A phenylalanine on a helix, surrounded in sequence by lysines and arginines, was the landmark of this site on the target, an AMP-binding enzyme C-terminal domain-containing protein from Streptomyces. Beside that helix lay strands bearing leucine, valine, histidine and tyrosine side chains.

Target sequence: MYPAEVEAALSTHPKVRQAAVLGLSDPAWGEQVAAVINATDPADPPTAAGLHDHLHTDLAPYKAPRHWYLADAIPANAMGKIQKFVLRRHQ

Starting minibinder, 89 residues: SKKAERITKEIIKAVKKIFKENPDKKNKEVAEIVAKKIRKIILKQVEPDDDDLEGFLLLVKIIVSNKRDDEPLHIIMLLTREYLEEVLN

The two are predicted to dock like this:
């Protein structure tokens, strides 16, 4: 549930074209939240701080991803495959 | 499962070795090497759904393309374990 909520919030950011959010179980630390971001303009990508600030208005701070990865070097259709993979993991 | 944990450890050991052996290569080049190695390890021991494996490997490549320190290695480990638990169970 939280990954989809975070993805939706990230998708409203003008510098985010697509996002995939991973909630991964960590036996030592509980849950790790990571986000994969496909930027609207690869030459002007969002910053982690800017994305975090964007999420602040809609989400509790602990829901925000702590790990951020840019996917600018791959085709947009590949992000769809990643989103599908992530969604299946969080049913 | 014990099988998922064993294969995960094998994969992470291989990724660590690839990182250590290719310090001067660009992250994107290393990402392709990593994906090829992981694919080989998985296909020798598991019969996964093709689209599912592709999605997993794309995600690993993105992570490695960004950076190659302990943080992404830990995330790759967690992702790999969850993937294999689902495939094997």
């Amino acid at each position: 549930m939280y990954p989809a909520e975070v993805e939706a919030a990230l998708s409203t950011h003008p510098k985010v074209r697509q996002a995939a959010v991973l909630g991964l179980s960590d036996p030592a630390w509980g849950e790790q939240v990571a986000a994969v971001i496909n930027a609207t303009d690869p030459a002007d990508p969002p910053t982690a701080a800017g994305l975090h600030d964007h999420l602040h208005t809609d989400l509790a701070p602990y829901k925000a991803p702590r790990h951020w990865y840019l996917a600018d070097a791959i085709p947009a259709n590949a992000m769809g495959k990643i989103q599908k993979f992530v969604l299946r993991r969080h049913q | 499962s014990k099988k998922a944990e064993r294969i995960t450890k094998e994969i992470i050991k291989a990724v660590k070795k690839i990182f250590k052996e290719n310090p001067d290569k660009k992250n994107k080049e290393v990402a392709e090497i990593v994906a090829k190695k992981i694919r080989k390890i998985i296909l020798k021991q598991v019969e996964p759904d093709d689209d599912d494996l592709e999605g997993f490997l794309l995600l690993v490549k993105i992570i490695v393309s960004n950076k190659r320190d302990d943080e992404p290695l830990h995330i790759i480990m967690l992702l790999t374990r969850e993937y294999l638990e689902e495939v094997l169970n």

The binder met the site with helices 3 and 4. Each design was made from the parent sequence, meaning the best one up to that point. All structures and binding outcomes here were computed, not measured.

## Design 1: L58E+E82L

With L58E+E82L, the predicted complex stayed about as strong as before. The pose shifted, and position 58 on helix 3 left target A78, K81 and I82 to graze P75. On helix 4, L82 rested against target V86, giving up glutamate's contact with target L24 and hydrogen bond to the S25 backbone. The parent sequence was kept.

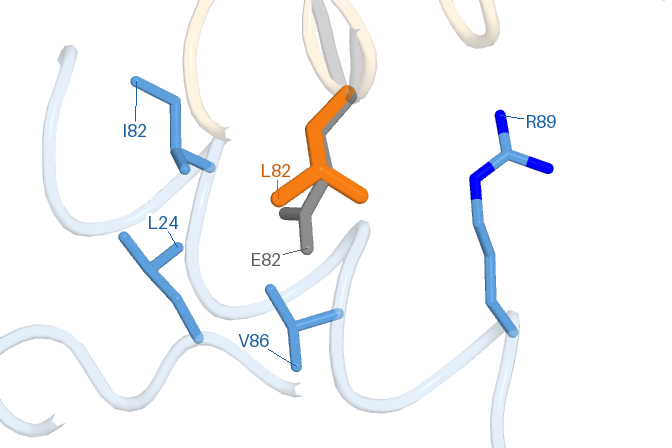
E82L near target L24, I82, V86 and R89, with the old binder laid onto the new pose (old side chain gray, new orange, target blue). Only one of the repeated predictions is pictured each time, with dashes for its possible hydrogen bonds; a bond that most other predictions lack is treated as absent in the text.

## Design 2: L58E

For predicted binding, L58E alone was beneficial, and it entered the parent sequence. E58 settled against target P75, while binder D52 traded target F85 and R88 for salt bridges with K81 and K84. An acidic side chain may have suited this lysine-rich edge. By comparison, E82L appeared to have cancelled the gain in design 1.

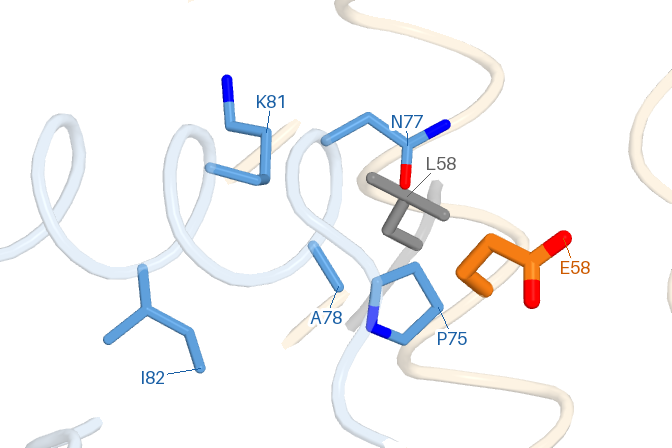
L58E among target P75, N77, A78, K81 and I82.

## Design 3: D51E+I75M

Applied to this binder, D51E+I75M was predicted to help binding, and both mutations were carried forward. On helix 4, M75 kept isoleucine's contact with target H67 and also reached Q32. On helix 3, position 51 lost its faint touch on target N77. Methionine's longer, flexible chain was a plausible source of the gain, but neither mutation was tried alone.

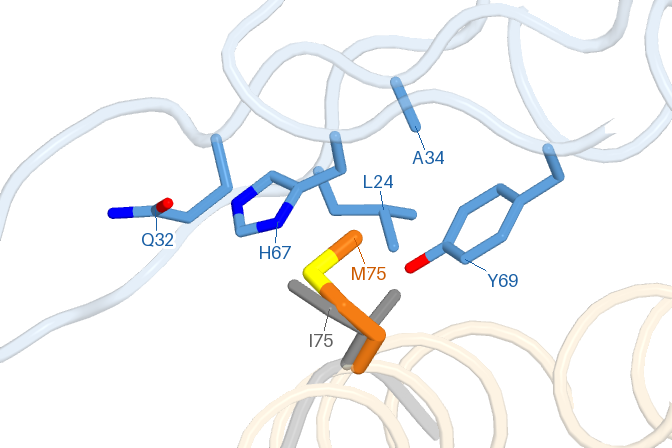
I75M beside target L24, Q32, A34, H67 and Y69.

## Design 4: E82M

Due to E82M, the modelled interaction was undermined. In the parent sequence, E82 now lay against target V86, with a salt bridge to R89 and a hydrogen bond to H90. Methionine touched target I82, F85 and V86, but this nonpolar packing apparently did not repay the lost polar bonds.

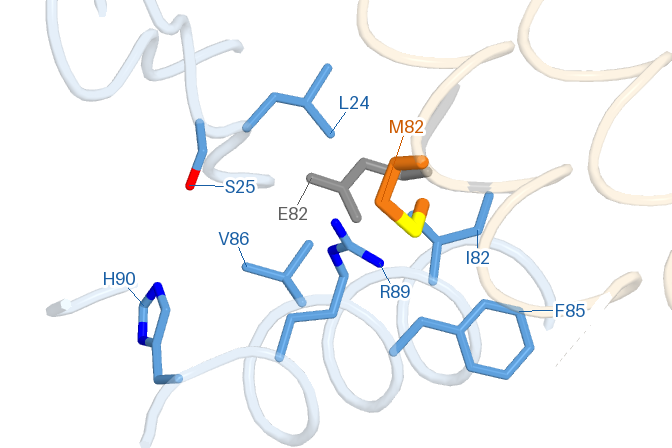
E82M near target I82, F85, V86, R89 and H90.

## Design 5: I62W

With I62W, the binder was expected to bind far less tightly. I62 on helix 3 had nestled among target V36, A71 and P75, and the tryptophan version could not be placed reliably on the target. The indole ring was probably too bulky for this hydrophobic patch.

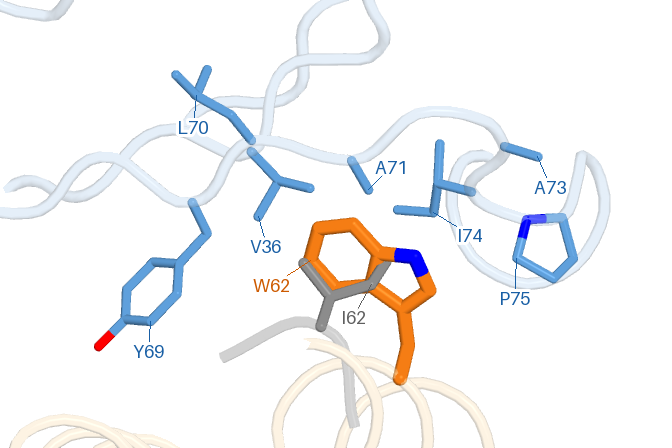
I62W with target V36, Y69, A71 and P75.

## Design 6: L78E+R81N+E86Q

Basically, L78E+R81N+E86Q pushed predicted binding sharply downward. On helix 4, L78 had covered target L24, D26 and Q32. In a shifted pose, E78 paired with target R89 but sat near the like charge of D26. N81 lost a marginal contact with target P27, and Q86 exchanged target F85 and the R89 salt bridge for a hydrogen bond to K81. Charge repulsion and lost packing may both have contributed.

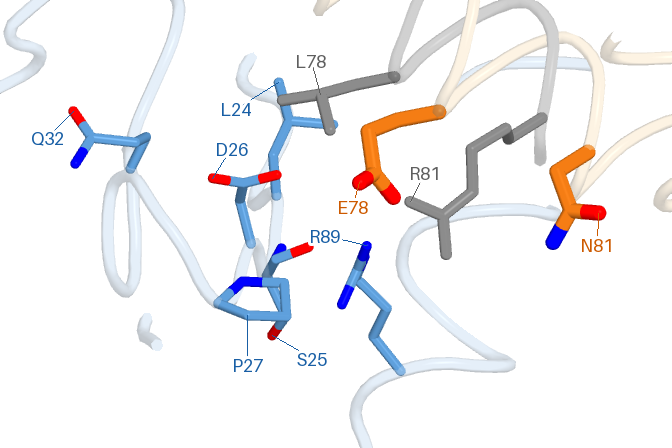
L78E and R81N near target L24, D26, P27, Q32 and R89.

## Design 7: L59N+E71D+E86Y

Owing to L59N+E71D+E86Y, the modelled complex weakened greatly. On helix 3, N59 hydrogen-bonded to the target A78 backbone, whereas leucine had leaned on target P75 and M79. On helix 4, the shorter D71 lost glutamate's hydrogen bonds to target H67 and Y69. Y86 lay against target F85 and R88 without the R89 salt bridge. Any of these losses could have mattered.

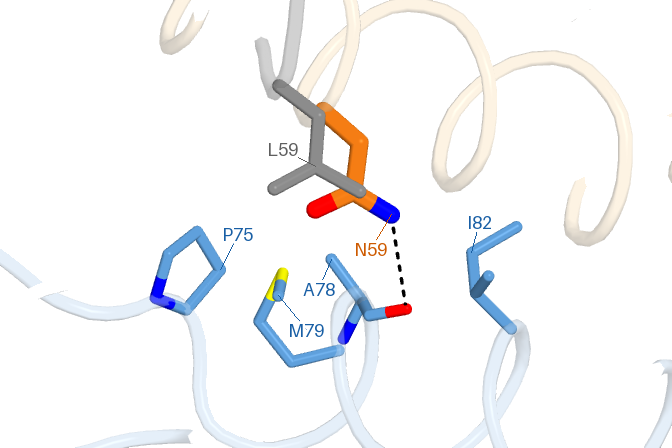
L59N among target P75, A78, M79 and I82.

## Design 8: L59V+I63V+L78R

For computed binding, L59V+I63V+L78R was strongly detrimental. The pose moved, taking position 59 from target P75 and M79 to A78 and I82, while V63 on helix 3 still met target Y69. R78 kept target L24 and hydrogen-bonded to the S25 backbone, but left D26 and Q32. The two leucine replacements changed more contacts, making them the likelier causes.

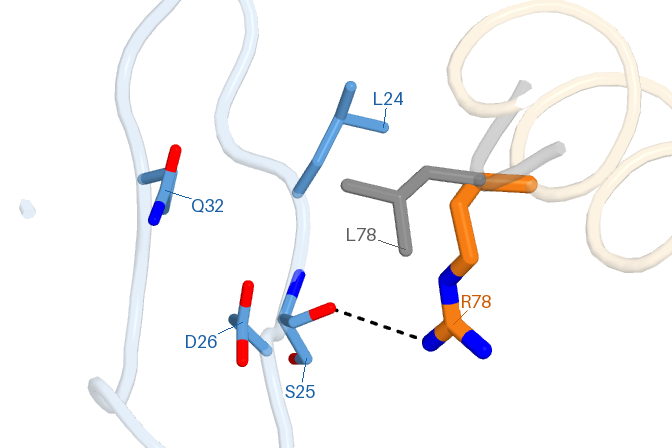
L78R beside target L24, S25, D26 and Q32.

## Design 9: N66I+E71Q+E82W

Applied to the parent sequence, N66I+E71Q+E82W was predicted to harm binding severely. No dependable pose emerged to explain why. All three original residues had made hydrogen bonds: N66 on helix 3 to the target L70 backbone, E71 to target H67 and Y69, and E82 to target H90. Their separate contributions could not be untangled.

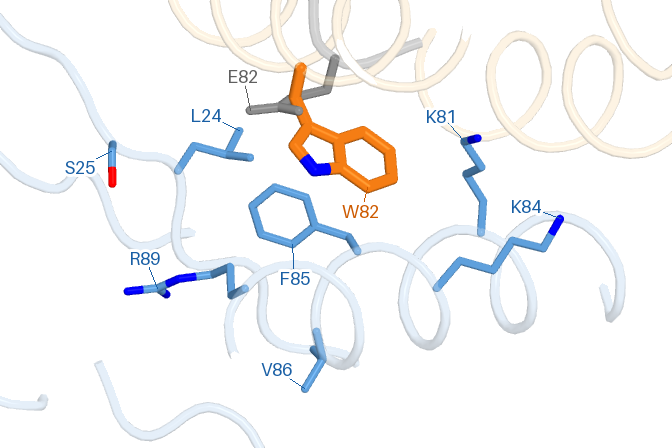
E82W with target L24, F85, V86 and R89.

## Design 10: N66K

Due to N66K, the predicted interaction was badly undermined. Lysine still touched target Y69, but its hydrogen bond went to the backbone of target W68 instead of L70. Binder L59 and I62 both lost target P75, although D52 gained a salt bridge with target K84. Asparagine's short amide may have held helix 3 in a position that the longer lysine could not.

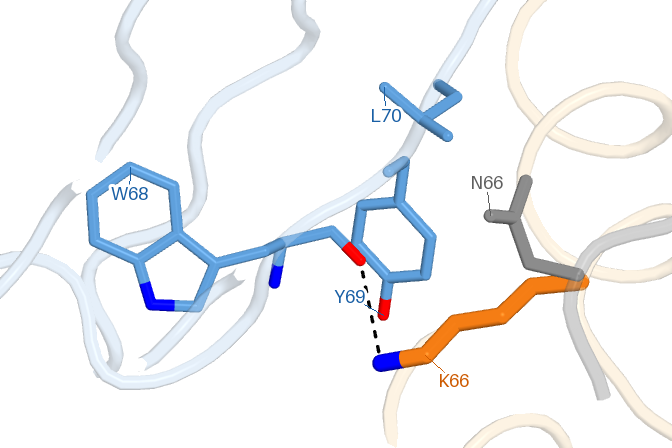
N66K along target W68, Y69 and L70.

## Design 11: G55L+H74K

With G55L+H74K, much weaker binding was expected. G55 on helix 3 had only brushed target A78, whereas leucine pressed against A78 and K81. On helix 4, K74 replaced histidine's hydrogen bond to target D26 with a salt bridge. Both looked reasonable locally, but binder L59 lost target P75 and M79. The added bulk might have nudged helix 3 aside, though the lysine could not be excluded as a cause.

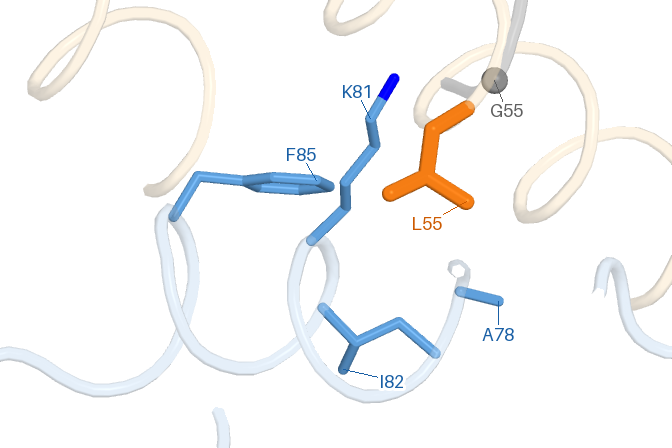
G55L near target A78, K81, I82 and F85.

## Design 12: L59D+M75F+E85R

In short, L59D+M75F+E85R drove computed binding steeply downward, leaving no trustworthy pose. Aspartate put a charge where L59 had met the nonpolar target P75 and M79. Phenylalanine put a rigid ring where M75 had fitted against target Q32 and H67. On helix 4, arginine put a positive charge where E85 had touched target R89. Each was a plausible liability.

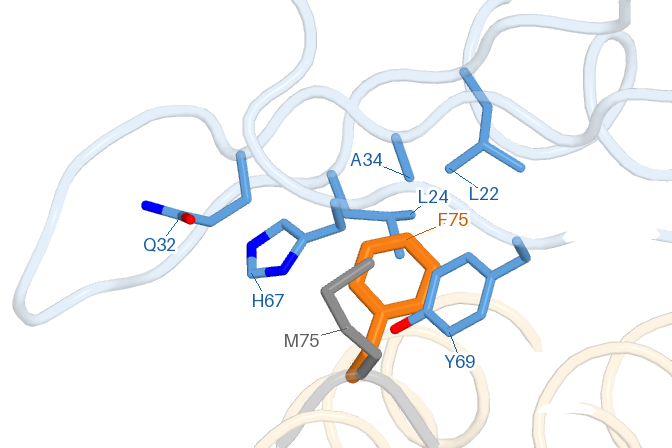
M75F with target L24, Q32, A34, H67 and Y69.

## Design 13: K9D+E82D

Owing to K9D+E82D, the predicted complex weakened. Position 9 on helix 1 made no lasting target contact in either form. D82 met target F85 and hydrogen-bonded to the S25 backbone, losing glutamate's links to target V86, R89 and H90. This suggested that reach mattered as well as charge, although K9D could have acted indirectly.

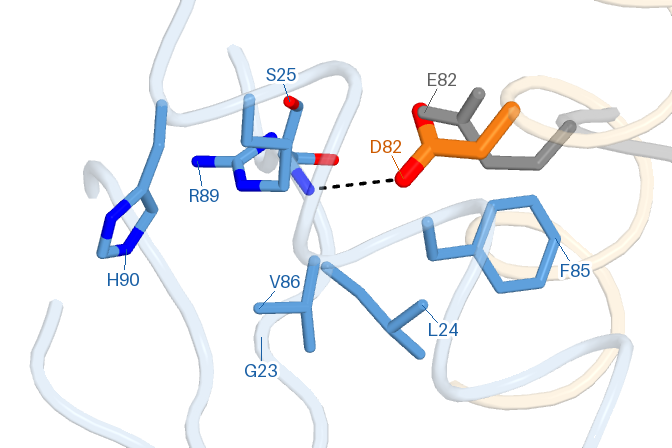
E82D near target S25, F85, V86, R89 and H90.

## Design 14: K28Y+M75Q+R81L

For modelled binding, K28Y+M75Q+R81L was detrimental. On helix 2, position 28 swapped a salt bridge with target D72 for contact with I74 and P75. Q75 hydrogen-bonded to target H67 but lost Q32, and L81 no longer grazed target P27. The pose also shifted, and no single mutation could be blamed.

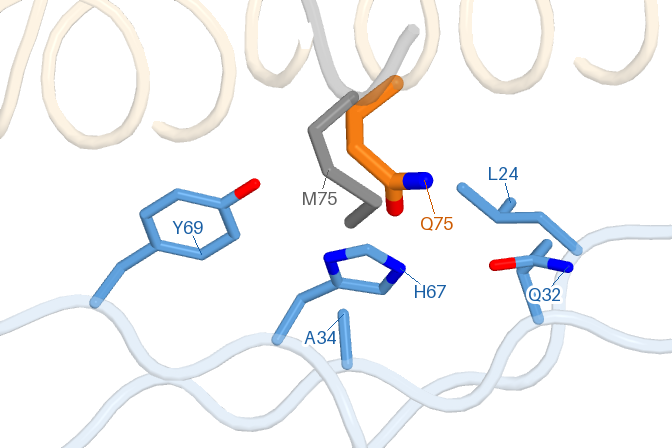
M75Q beside target L24, Q32, A34, H67 and Y69.

## Design 15: L43K+I63M+H74Y

Applied to this binder, L43K+I63M+H74Y was predicted to benefit binding, and all three mutations joined the parent sequence. Y74 kept a hydrogen bond to target D26 and added packing against D26 and Q32. M63 stayed on target Y69, which binder I62 now also reached, while position 43 on helix 2 remained without steady contact. The larger aromatic side chain offered the clearest explanation, but its share was not isolated.

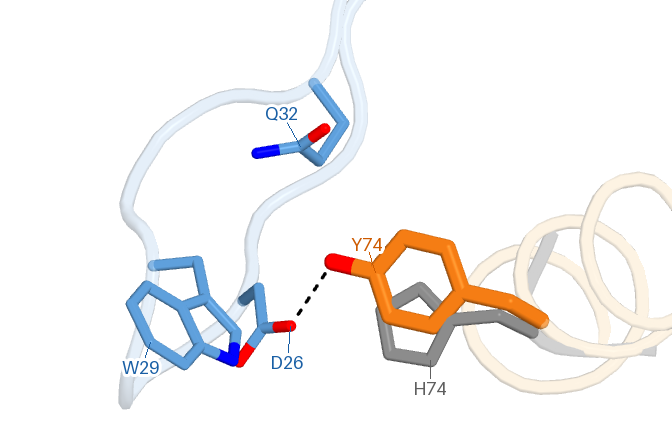
H74Y beside target D26, W29 and Q32.

## Design 16: L78K

Due to L78K, the computed interaction was weakened. Lysine retained target L24 and D26, adding a salt bridge to D26 and a hydrogen bond to the S25 backbone. However, both it and binder M75 lost target Q32, and binder E71 lost its hydrogen bond to target Y69. The new polar bonds seemed to be worth less than leucine's fit.

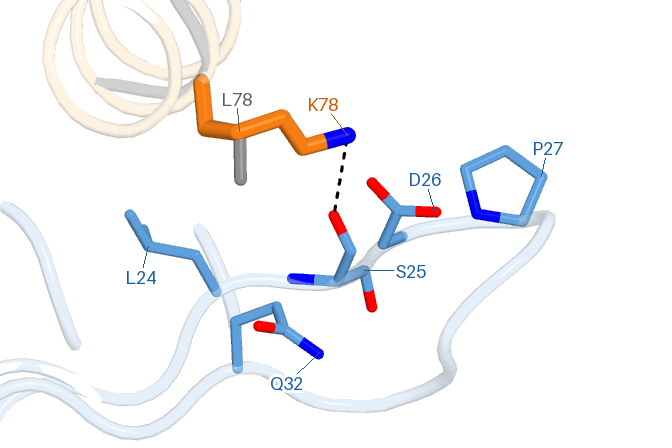
L78K near target L24, S25, D26 and Q32.

## Design 17: K28L

With K28L, the binder was expected to bind about as tightly, and the parent sequence was kept. Leucine gave up the salt bridge to target D72 and found no stable replacement. That ion pair probably contributed little, as is common for salt bridges exposed to water.

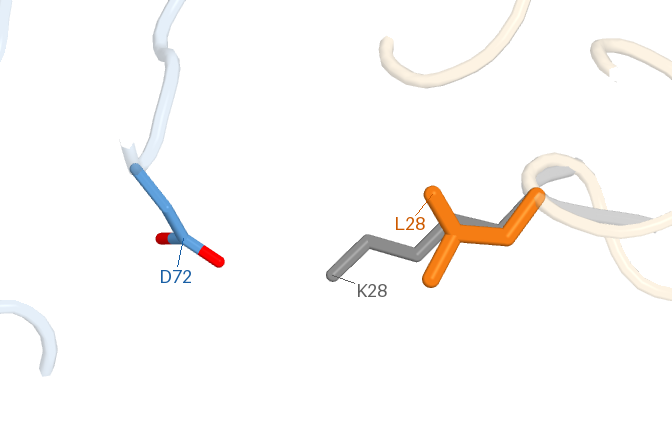
K28L with target D72.

## Design 18: L78N+E86P

Basically, L78N+E86P sent predicted binding far downward. N78 held only target L24, and binder Y74 and M75 both lost target Q32. P86 still touched target F85 but forfeited salt bridges to R88 and R89. Proline may also have disturbed the end of helix 4.

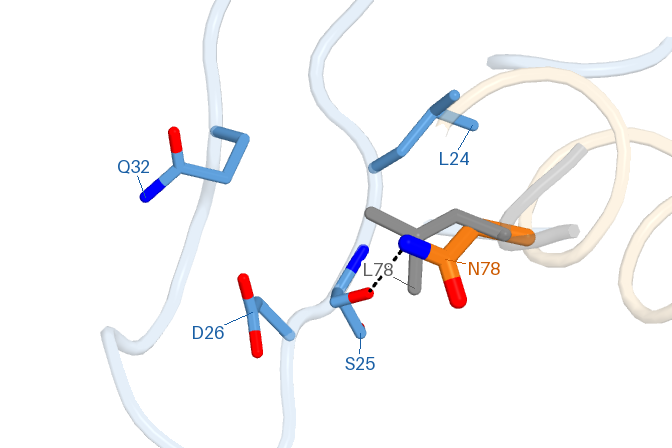
L78N beside target L24, S25, D26 and Q32.

## What the predictions favored

The best sequence was design 15, which carried L43K+D51E+L58E+I63M+H74Y+I75M and was predicted to bind far better than the start.

Final sequence: SKKAERITKEIIKAVKKIFKENPDKKNKEVAEIVAKKIRKIIKKQVEPDDEDLEGFLELVKIMVSNKRDDEPLYMIMLLTREYLEEVLN

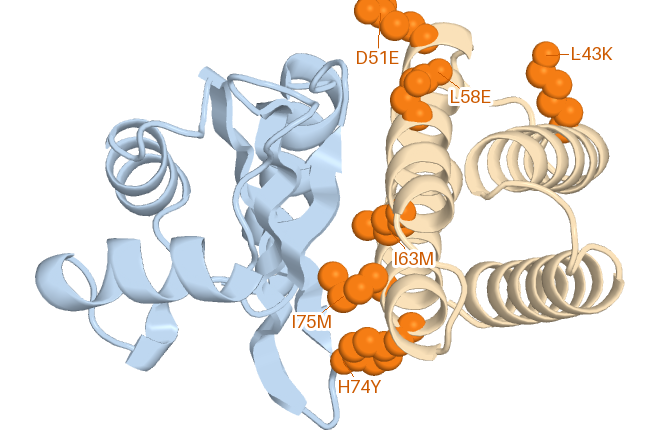
The whole final complex, with the target pale blue, the binder pale orange and side chains that differ from the start as orange spheres.

On binder helix 3, the predictions favored medium-sized hydrophobic residues: L59 on target P75 and M79, I62 among target V36, Y69, A71 and P75, and M63 on target Y69. They also favored glutamate at 58, near the target's lysine-rich helix, and asparagine at 66, bonded to the target L70 backbone.

On binder helix 4, they favored Y74, M75 and L78 clustered around target Q32, with L78 also covering target L24. Glutamates flanked this cluster: E71 at target H67 and Y69, E82 at target R89 and H90, and E86 at target R88 and R89. Single mutations supported the preferences at 58, 62, 66, 78 and 82, while the others rested on combined changes.

The predictions argued against a bulky ring at binder position 62, lysine at 66, polar or charged residues at 78, and replacing the glutamate at 82. Less directly, they argued against replacing L59, E71 or E86. A new salt bridge or hydrogen bond was no assurance of better predicted binding when it came at the cost of packing around target P75 or Q32.